# Reshaping a minibinder against Corynebacterium flavescens dUTP diphosphatase

The surface covered by this binder was a patch of mostly hydrophobic strand residues, bordered by loops offering both polar groups and nonpolar side chains. It belonged to dUTP diphosphatase from Corynebacterium flavescens, and the binder was a 66-residue protein with three helices.

Target sequence: MPPMQVKYKALSDRTIPPRRAHEDDAGTDLGLPRGIRVPVGGTVTADLEIAVAVPKGCGGFVLPRSSTGFKYDCSLSNTVGVIDSGYRGSIKIKIRNNGDKPAVFERGQYLVQMIILPIITTSWAEVEALDATARDTAGFGSSGL

Starting binder sequence: MNWTPEEKALRRELKKLLRRVIRRAKRNGDSPNAIATFQRILAGVDGENTVYIEAYYKLFKYALSQ

Predicted structure:
């Protein structure tokens, strides 16, 4: 089966195209459009300058890359980034430097990945009557309303 | 449901992971939308297809290792 196409929009002329290293990789790598410096003990928000149209019924989950990790003792500040299917804003990541040296990341580095998975969603509808069940012996006719 | 013992165990482990994820997300100040999403996934674990359960298990196990 061909993979589902996911559309993205470059929000600047510096946006790094998303990349899959292999067809079977669980995630899609997202790259830094601009270099950043994270001071010791600091946290920096990096704008990836990309919008992703996550398919309806799915969520986009943003995590550190598994194979190369951060070069420094850095981590994402949030547990897992969540991109709703209706979100069209830029994807931003917060990077915390847990190490003892300033961390420098350059344009073009792929620090995070996005994994798209189905999410159970619900909507609620008010109705005048509910379906009869085996436990409901009152009859579910017009007179039972 | 007629889950195998292995499939039932995977669901139990995913629920444990998700509870830890939710606790960490609250401590980290993750957005209310993110926390609600994790709670929704947790609530649906017993009814979800095992393939997606495996994918979520890998995702959240990796997230907690970070």
């Amino acid at each position: 089966m061909p993979p589902m196409q996911v559309k993205y929009k470059a929000l600047s002329d510096r946006t790094i195209p998303p990349r899959r290293a292999h067809e079977d990789d669980a995630g899609t790598d997202l790259g830094l459009p601009r270099g950043i410096r994270v001071p010791v003990g600091g946290t920096v928000t990096a704008d990836l300058e990309i919008a992703v149209a996550v398919p309806k019924g799915c969520g986009g989950f943003v995590l550190p890359r598994s194979s190369t990790g951060f070069k420094y003792d850095c981590s994402l500040s949030n547990t897992v980034g969540v991109i709703d299917s209706g979100y069209r804003g830029s994807i931003k990541i917060k990077i915390r430097n847990n190490g003892d040296k300033p961390a420098v990341f350059e344009r073009g580095q792929y620090l995070v990945q996005m994994i798209i998975l189905p999410i159970i969603t619900t909507s609620w509808a008010e109705v005048e009557a509910l379906d009869a069940t085996a436990r409901d012996t009152a009859g579910f006719g017009s007179s039972g309303l | 449901m007629n889950w195998t013992p292995e499939e039932k165990a995977l669901r139990r482990e995913l629920k444990k992971l998700l509870r830890r994820v939710i606790r960490r997300a609250k401590r980290n100040g993750d957005s209310p939308n993110a926390i609600a999403t994790f709670q929704r996934i947790l609530a649906g674990v017993d009814g979800e297809n095992t393939v997606y359960i495996e994918a979520y298990y890998k995702l959240f196990k990796y997230a907690l290792s970070q």

All structures and outcomes described here came from computation, with no experimental measurement. Each round altered the best design so far, called the parent, and was judged against it.

## Round 1: V45T

The prediction for V45T was that binding fell sharply. Binder Val45, in helix 2, had no steady contact with the target, yet the variant could not be placed reliably. Contacts did not explain this, though a polar threonine may have disturbed the binder's own fold.

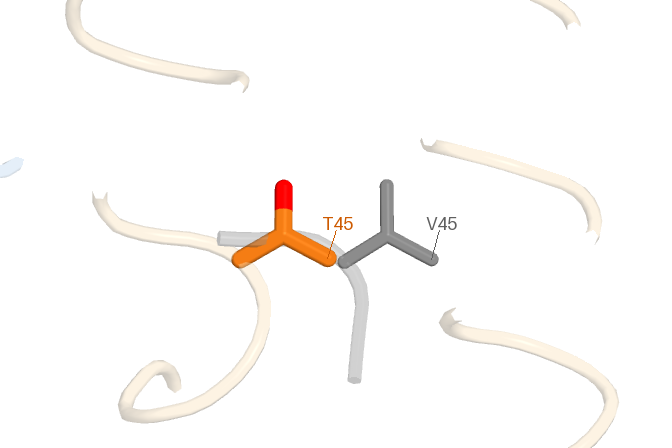
V45T is shown with the old side chain gray and the new one orange; target residues, otherwise blue, are too distant to appear. Dashes in these pictures mark polar contacts in a single prediction; some don't hold up in repeat predictions, and the text doesn't count them.

## Round 2: A25Y and N28S

The complex bearing A25Y and N28S was predicted to be far looser than the parent's. In binder helix 1, the Ala25 backbone had hydrogen-bonded to target Thr79, and Asn28 to Thr79 and the Ser77 backbone. No dependable binding arrangement emerged. Tyrosine may have crowded this target loop, or serine may have fallen short of it.

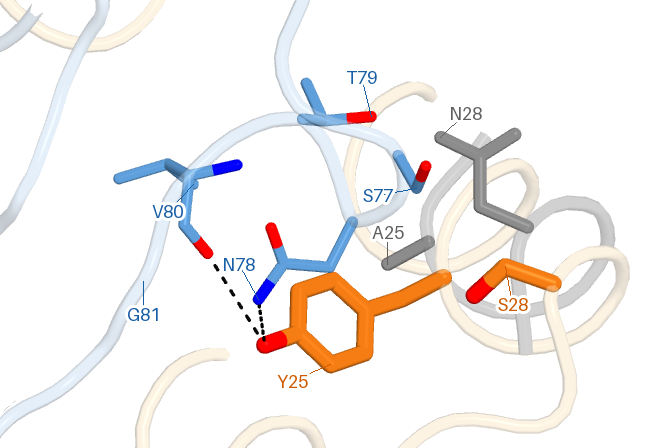
A25Y and N28S are shown beside target Ser77 through Gly81.

## Round 3: Y56V

Modelled binding under Y56V was severely impaired. Binder Tyr56, in helix 3, had rested against target Phe61 and Leu117 and hydrogen-bonded to the Pro118 backbone. With valine, the binder's placement became uncertain, plausibly because this short side chain offers neither the ring's reach nor its hydroxyl.

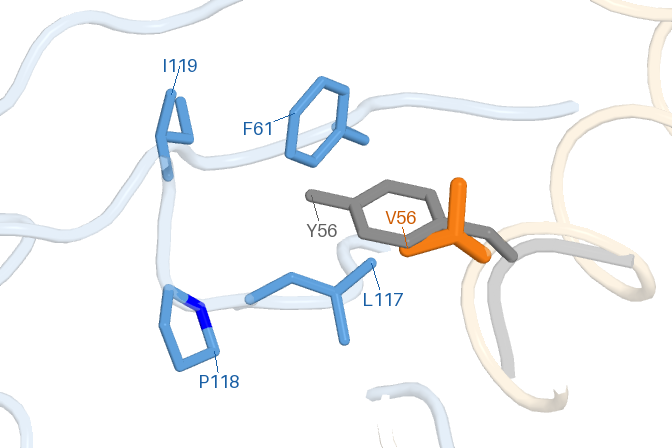
Y56V is shown with target Phe61, Leu117, Pro118 and Ile119.

## Round 4: D30L

Once the binder acquired D30L, the complex was expected to be much less stable. Binder Asp30, in the loop after helix 1, had lain against target Asn78 and Thr79, hydrogen-bonding to both the backbone and side chain of Thr79. A leucine side chain cannot form such bonds, which may be why no convincing complex was found.

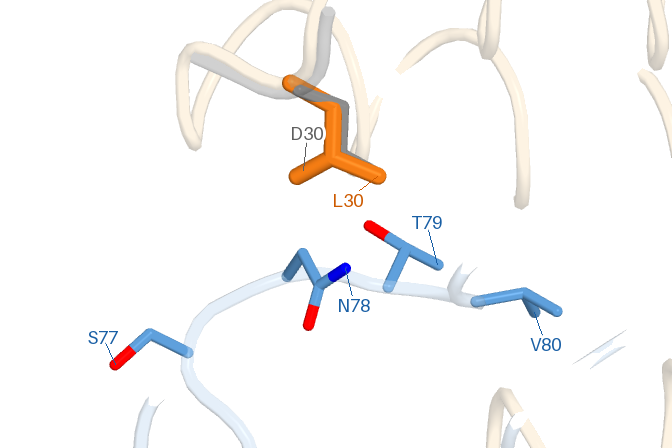
D30L is overlaid on the parent's pose beside target Ser77 through Val80.

## Round 5: N28T, D30N and Y62T

For N28T, D30N and Y62T, the computed verdict was a steep drop in binding. Binder Thr28 only grazed target Ser77, Asn30 retained contact with target Asn78, and both positions lost their hydrogen bonds, as did binder Ala25. In helix 3, Tyr62 had touched target Leu63, Pro64 and Ser66 and bonded to the backbone from Pro64 to Ser66; threonine kept only the packing against Leu63 and Ser66. New bonds from binder Gln66 to the target backbone at Leu76 and Thr79 apparently did not compensate.

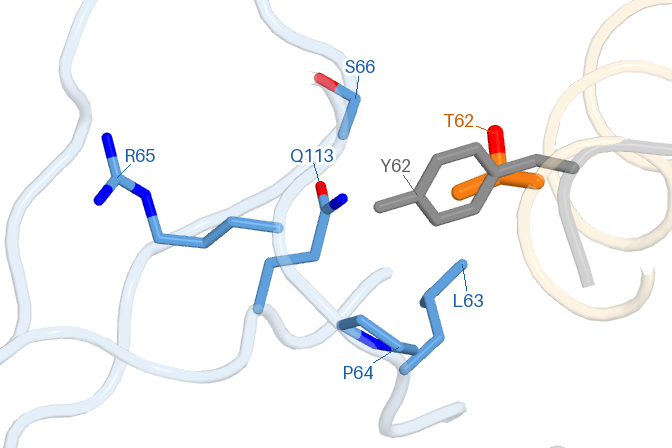
Y62T is shown with target Leu63 through Ser66 and Gln113.

## Round 6: D30V, N33G and A63L

With D30V, N33G and A63L, the modelled complex was much looser than the parent's, and its geometry was doubtful. The changes removed the binder side chains that had bonded to target Thr79 (Asp30) and Asp84 (Asn33, in helix 2). They also enlarged binder Ala63, in helix 3, which had just brushed target Leu63, Thr79 and Val80. Lost bonds or crowding could each have contributed.

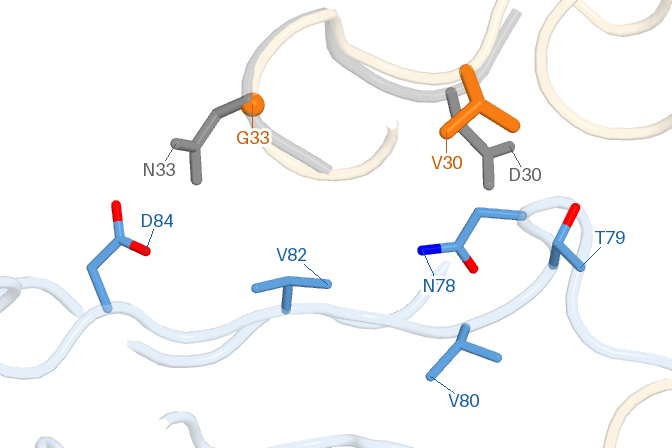
D30V and N33G are overlaid on the parent's pose near target Asn78, Thr79 and Asp84.

## Round 7: T37I, I41V and I53A

Predicted binding under T37I, I41V and I53A was greatly weakened. In binder helix 2, Ile37 kept threonine's contacts with target Phe61 and Val82 and added Ile119, while position 41 exchanged Phe61 for Ile119. Position 53, in helix 3, had no steady target contact either way. Binder Tyr56 gained packing against target Pro118, but binder Ala25 and Asn28 lost bonds to target Thr79 and Ser77, respectively, suggesting that the binder had shifted.

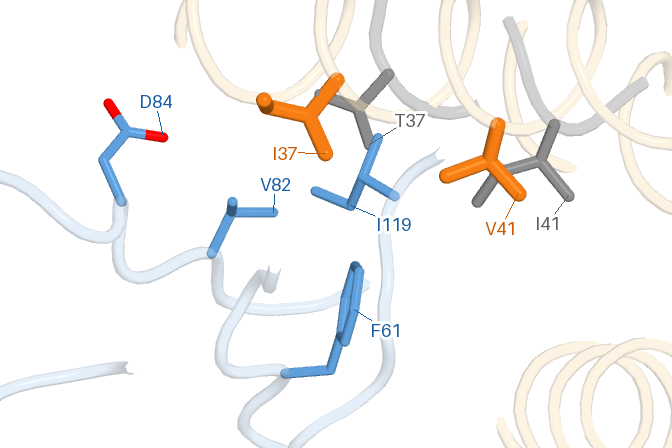
T37I and I41V are shown with target Phe61, Val82, Asp84 and Ile119.

## Round 8: R40W and Y56L

With R40W and Y56L in place, the complex was expected to be far less stable. Binder Arg40, in helix 2, had only skimmed target Ile119 through Thr121, and the variant found no clear seat. Losing the Tyr56 ring and hydroxyl was a plausible cause, although the bulky tryptophan's effect could not be separated out.

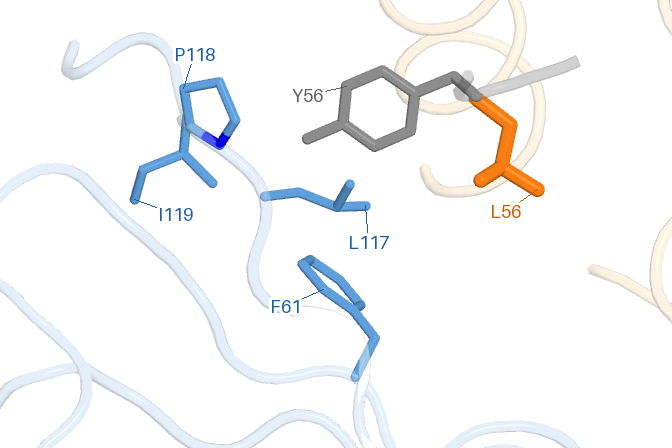
Y56L is shown with target Phe61 and Leu117 through Ile119.

## Round 9: V51E

The prediction for V51E was that binding rose, and this variant replaced the starting design as parent. Neither valine nor glutamate at this helix 3 position touched the target steadily, so contacts did not explain the gain. Glutamate's greater preference for helices may have helped.

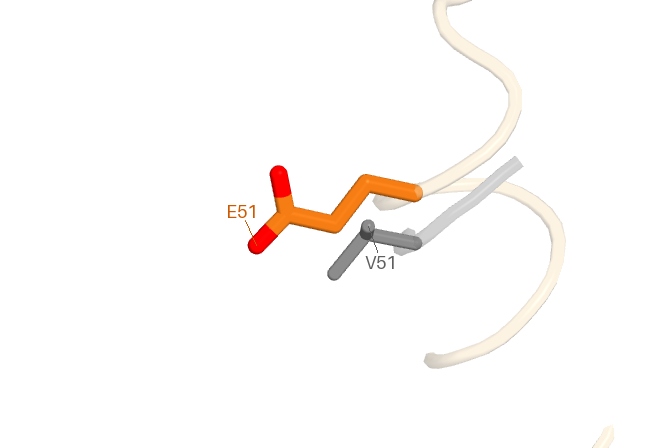
V51E is shown with no target residue near enough to draw.

## Round 10: A34I

The complex bearing A34I was predicted to be looser than the parent's. Both residues at this helix 2 position touched target Val82. Binder Leu59 gained contact with target Val80, but binder Asn33 lost its bond to target Asp84, perhaps because the larger neighbour pushed it away.

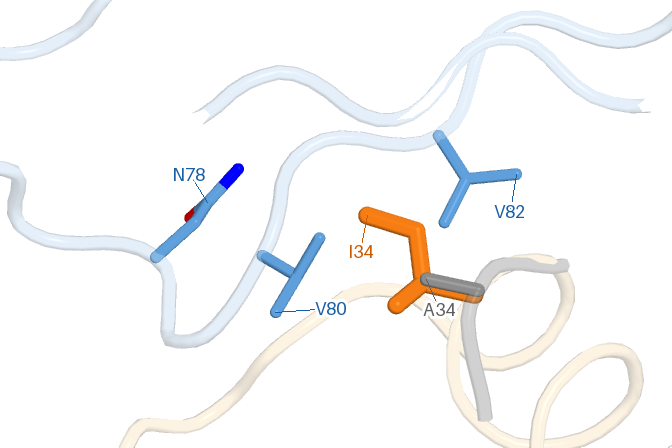
A34I is shown with target Asn78, Val80 and Val82.

## Round 11: A55Q

Computed binding under A55Q was impaired. Glutamine, like alanine, sat against target Leu117 from helix 3, so the contacts offered no clear explanation. A long polar side chain may simply have suited that hydrophobic neighbour less well.

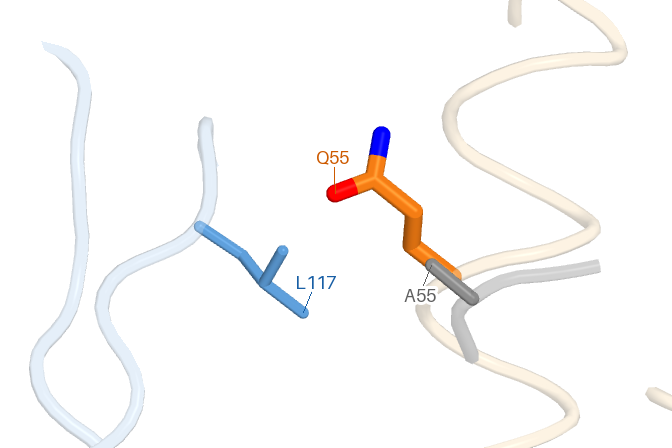
A55Q is shown beside target Leu117.

## Round 12: D30S, L59Y and Y62K

Given D30S, L59Y and Y62K, the complex was expected to be much less stable, and no trustworthy arrangement appeared. Binder Leu59, in helix 3, had nestled among target Phe61, Leu63 and Ile115, where tyrosine may have been too large. The changes also removed the Asp30 carboxylate facing target Thr79 and the Tyr62 ring beside target Pro64, so the cause remained unresolved.

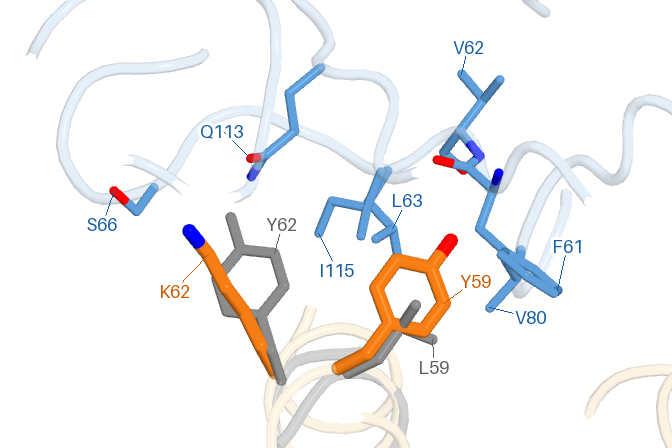
L59Y and Y62K are overlaid on the parent's pose near target Phe61, Leu63, Ser66 and Ile115.

## Round 13: R40K, E48L and Y62F

For R40K, E48L and Y62F, the computed verdict was stronger binding, and all three entered the parent. Binder Lys40 settled against target Ile119, which arginine had only brushed. In the loop before helix 3, Leu48 kept glutamate's contact with target Ile120 and added Pro118. Binder Phe62 lost tyrosine's hydrogen bonds but still covered target Leu63, Pro64 and Ser66, suggesting that the hydroxyl was dispensable here.

Binder Ile41 also reached target Ile119, and binder Leu59 reached target Val80. Broader hydrophobic contact probably helped, though no single change could be credited.

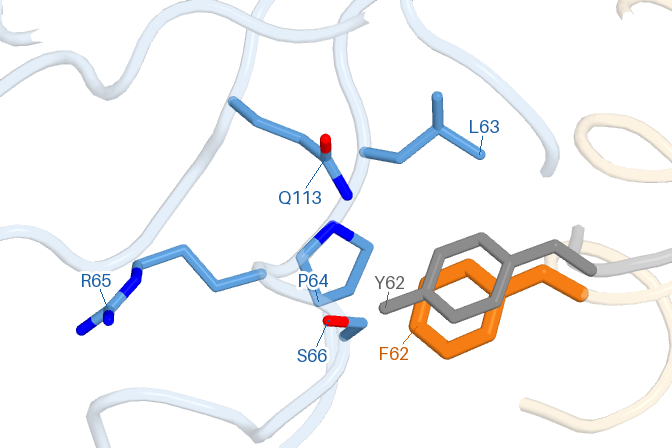
Y62F is shown with target Leu63 through Ser66 and Gln113.

## Round 14: G47L and L48Q

With G47L and L48Q, the modelled complex was tighter than the parent's, and both were carried forward. At the end of binder helix 2, Leu47 pressed against target Ile120, which glycine had scarcely reached. Binder Gln48 stayed against Ile120 and traded packing on target Pro118 for a hydrogen bond to its backbone. The pair may have matched this loop's mix of nonpolar side chains and polar backbone.

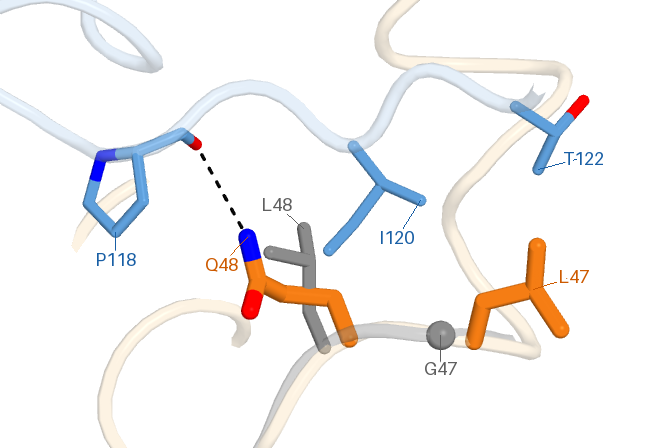
G47L and L48Q are shown with target Pro118, Ile120 and Thr122.

## Round 15: D30Y, K40M and A63F

Predicted binding under D30Y, K40M and A63F was badly impaired, leaving the binder's position unclear. Binder Lys40 and Ala63 had touched the target only lightly in this parent, whereas Asp30 still bonded to target Thr79. Losing those bonds, or forcing aromatic rings against that loop, could explain the result.

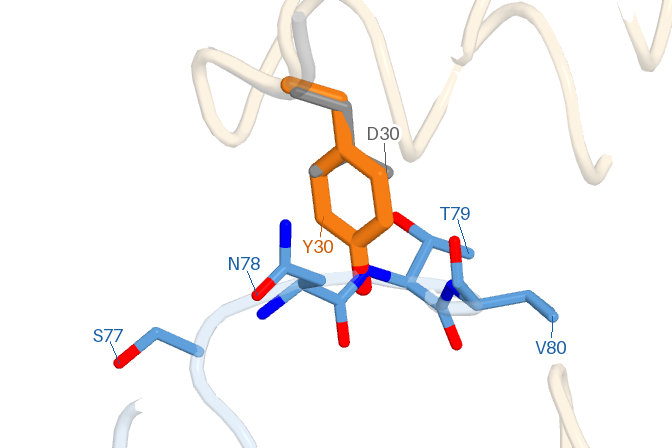
D30Y is overlaid on the parent's pose beside target Ser77 through Val80.

## Round 16: Y56L

Once the binder acquired Y56L alone, the complex was expected to be far less stable, and it could not be modelled with confidence. Unlike round 8, this isolated the change. Hydrophobicity alone seemed unable to replace a tyrosine that spanned target Phe61 and Leu117 while bonding to the Pro118 backbone.

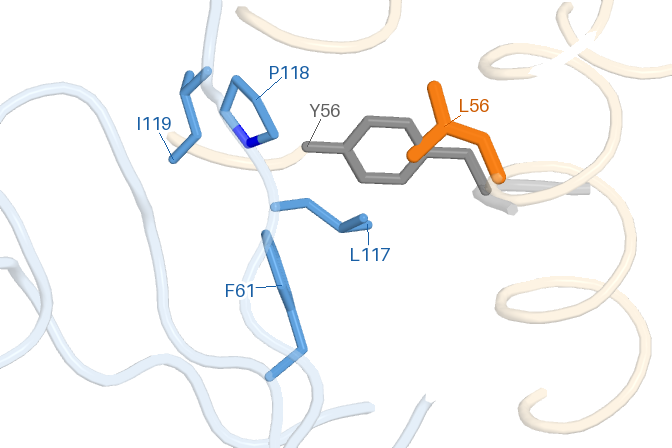
Y56L is shown beside target Phe61, Leu117, Pro118 and Ile119.

## Round 17: A55R and L59E

The prediction for A55R and L59E was that binding dropped steeply, with no reliable fit to the target. Binder Ala55 had faced target Leu117, and binder Leu59 had touched target Phe61, Leu63, Val80 and Ile115. Burying charged groups against this nonpolar surface was probably costly, because they must give up their surrounding water.

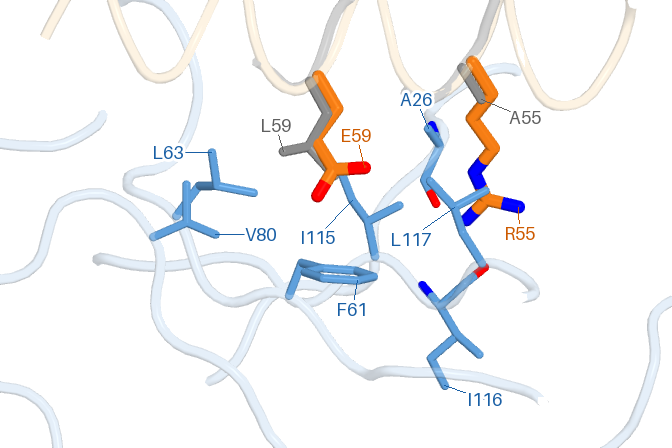
A55R and L59E are overlaid on the parent's pose near target Phe61, Leu63, Val80, Ile115 and Leu117.

## The final design and what the target wanted

The best design came from round 14 and was predicted to bind far better than the start, with a confidently modelled interface. It carried R40K, G47L, E48Q, V51E and Y62F.

Final binder sequence: MNWTPEEKALRRELKKLLRRVIRRAKRNGDSPNAIATFQKILAGVDLQNTEYIEAYYKLFKFALSQ

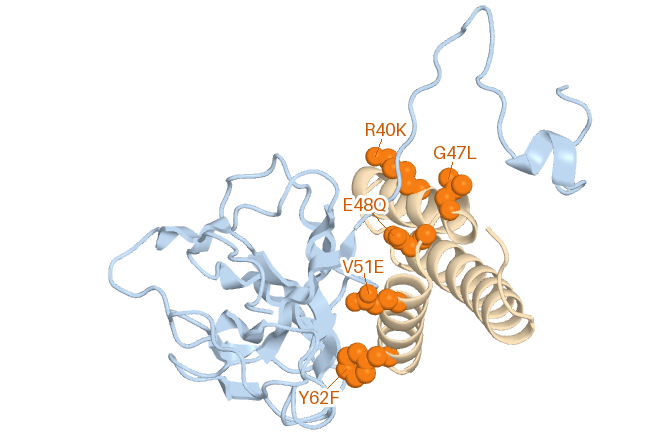
The final complex is shown with the target pale blue, the binder pale orange and side chains differing from the start as orange spheres.

Over the target's strands, the predictions favored a largely hydrophobic face on binder helix 3: small Ala55, aromatic Tyr56 with its hydroxyl, aliphatic Leu59 and a ring at position 62. Binder Ala34, Thr37, Phe38 and Ile41 extended this face across target Phe61, Val80, Val82 and Ile119.

At the edges, they favored binder Asn28 and Asp30 bonding to target Thr79, binder Asn33 bonding to target Asp84, and the binder pair of nonpolar Leu47 and polar Gln48 beside target Pro118 and Ile120. Away from the contacts, they preferred valine at binder position 45 and glutamate at 51.

The predictions argued against replacing binder Asp30, making Tyr56 aliphatic or enlarging Ala34 or Ala55. Bulk at binder position 63, and charge or bulk at 59, also looked unfavorable, although these were tried only alongside other changes.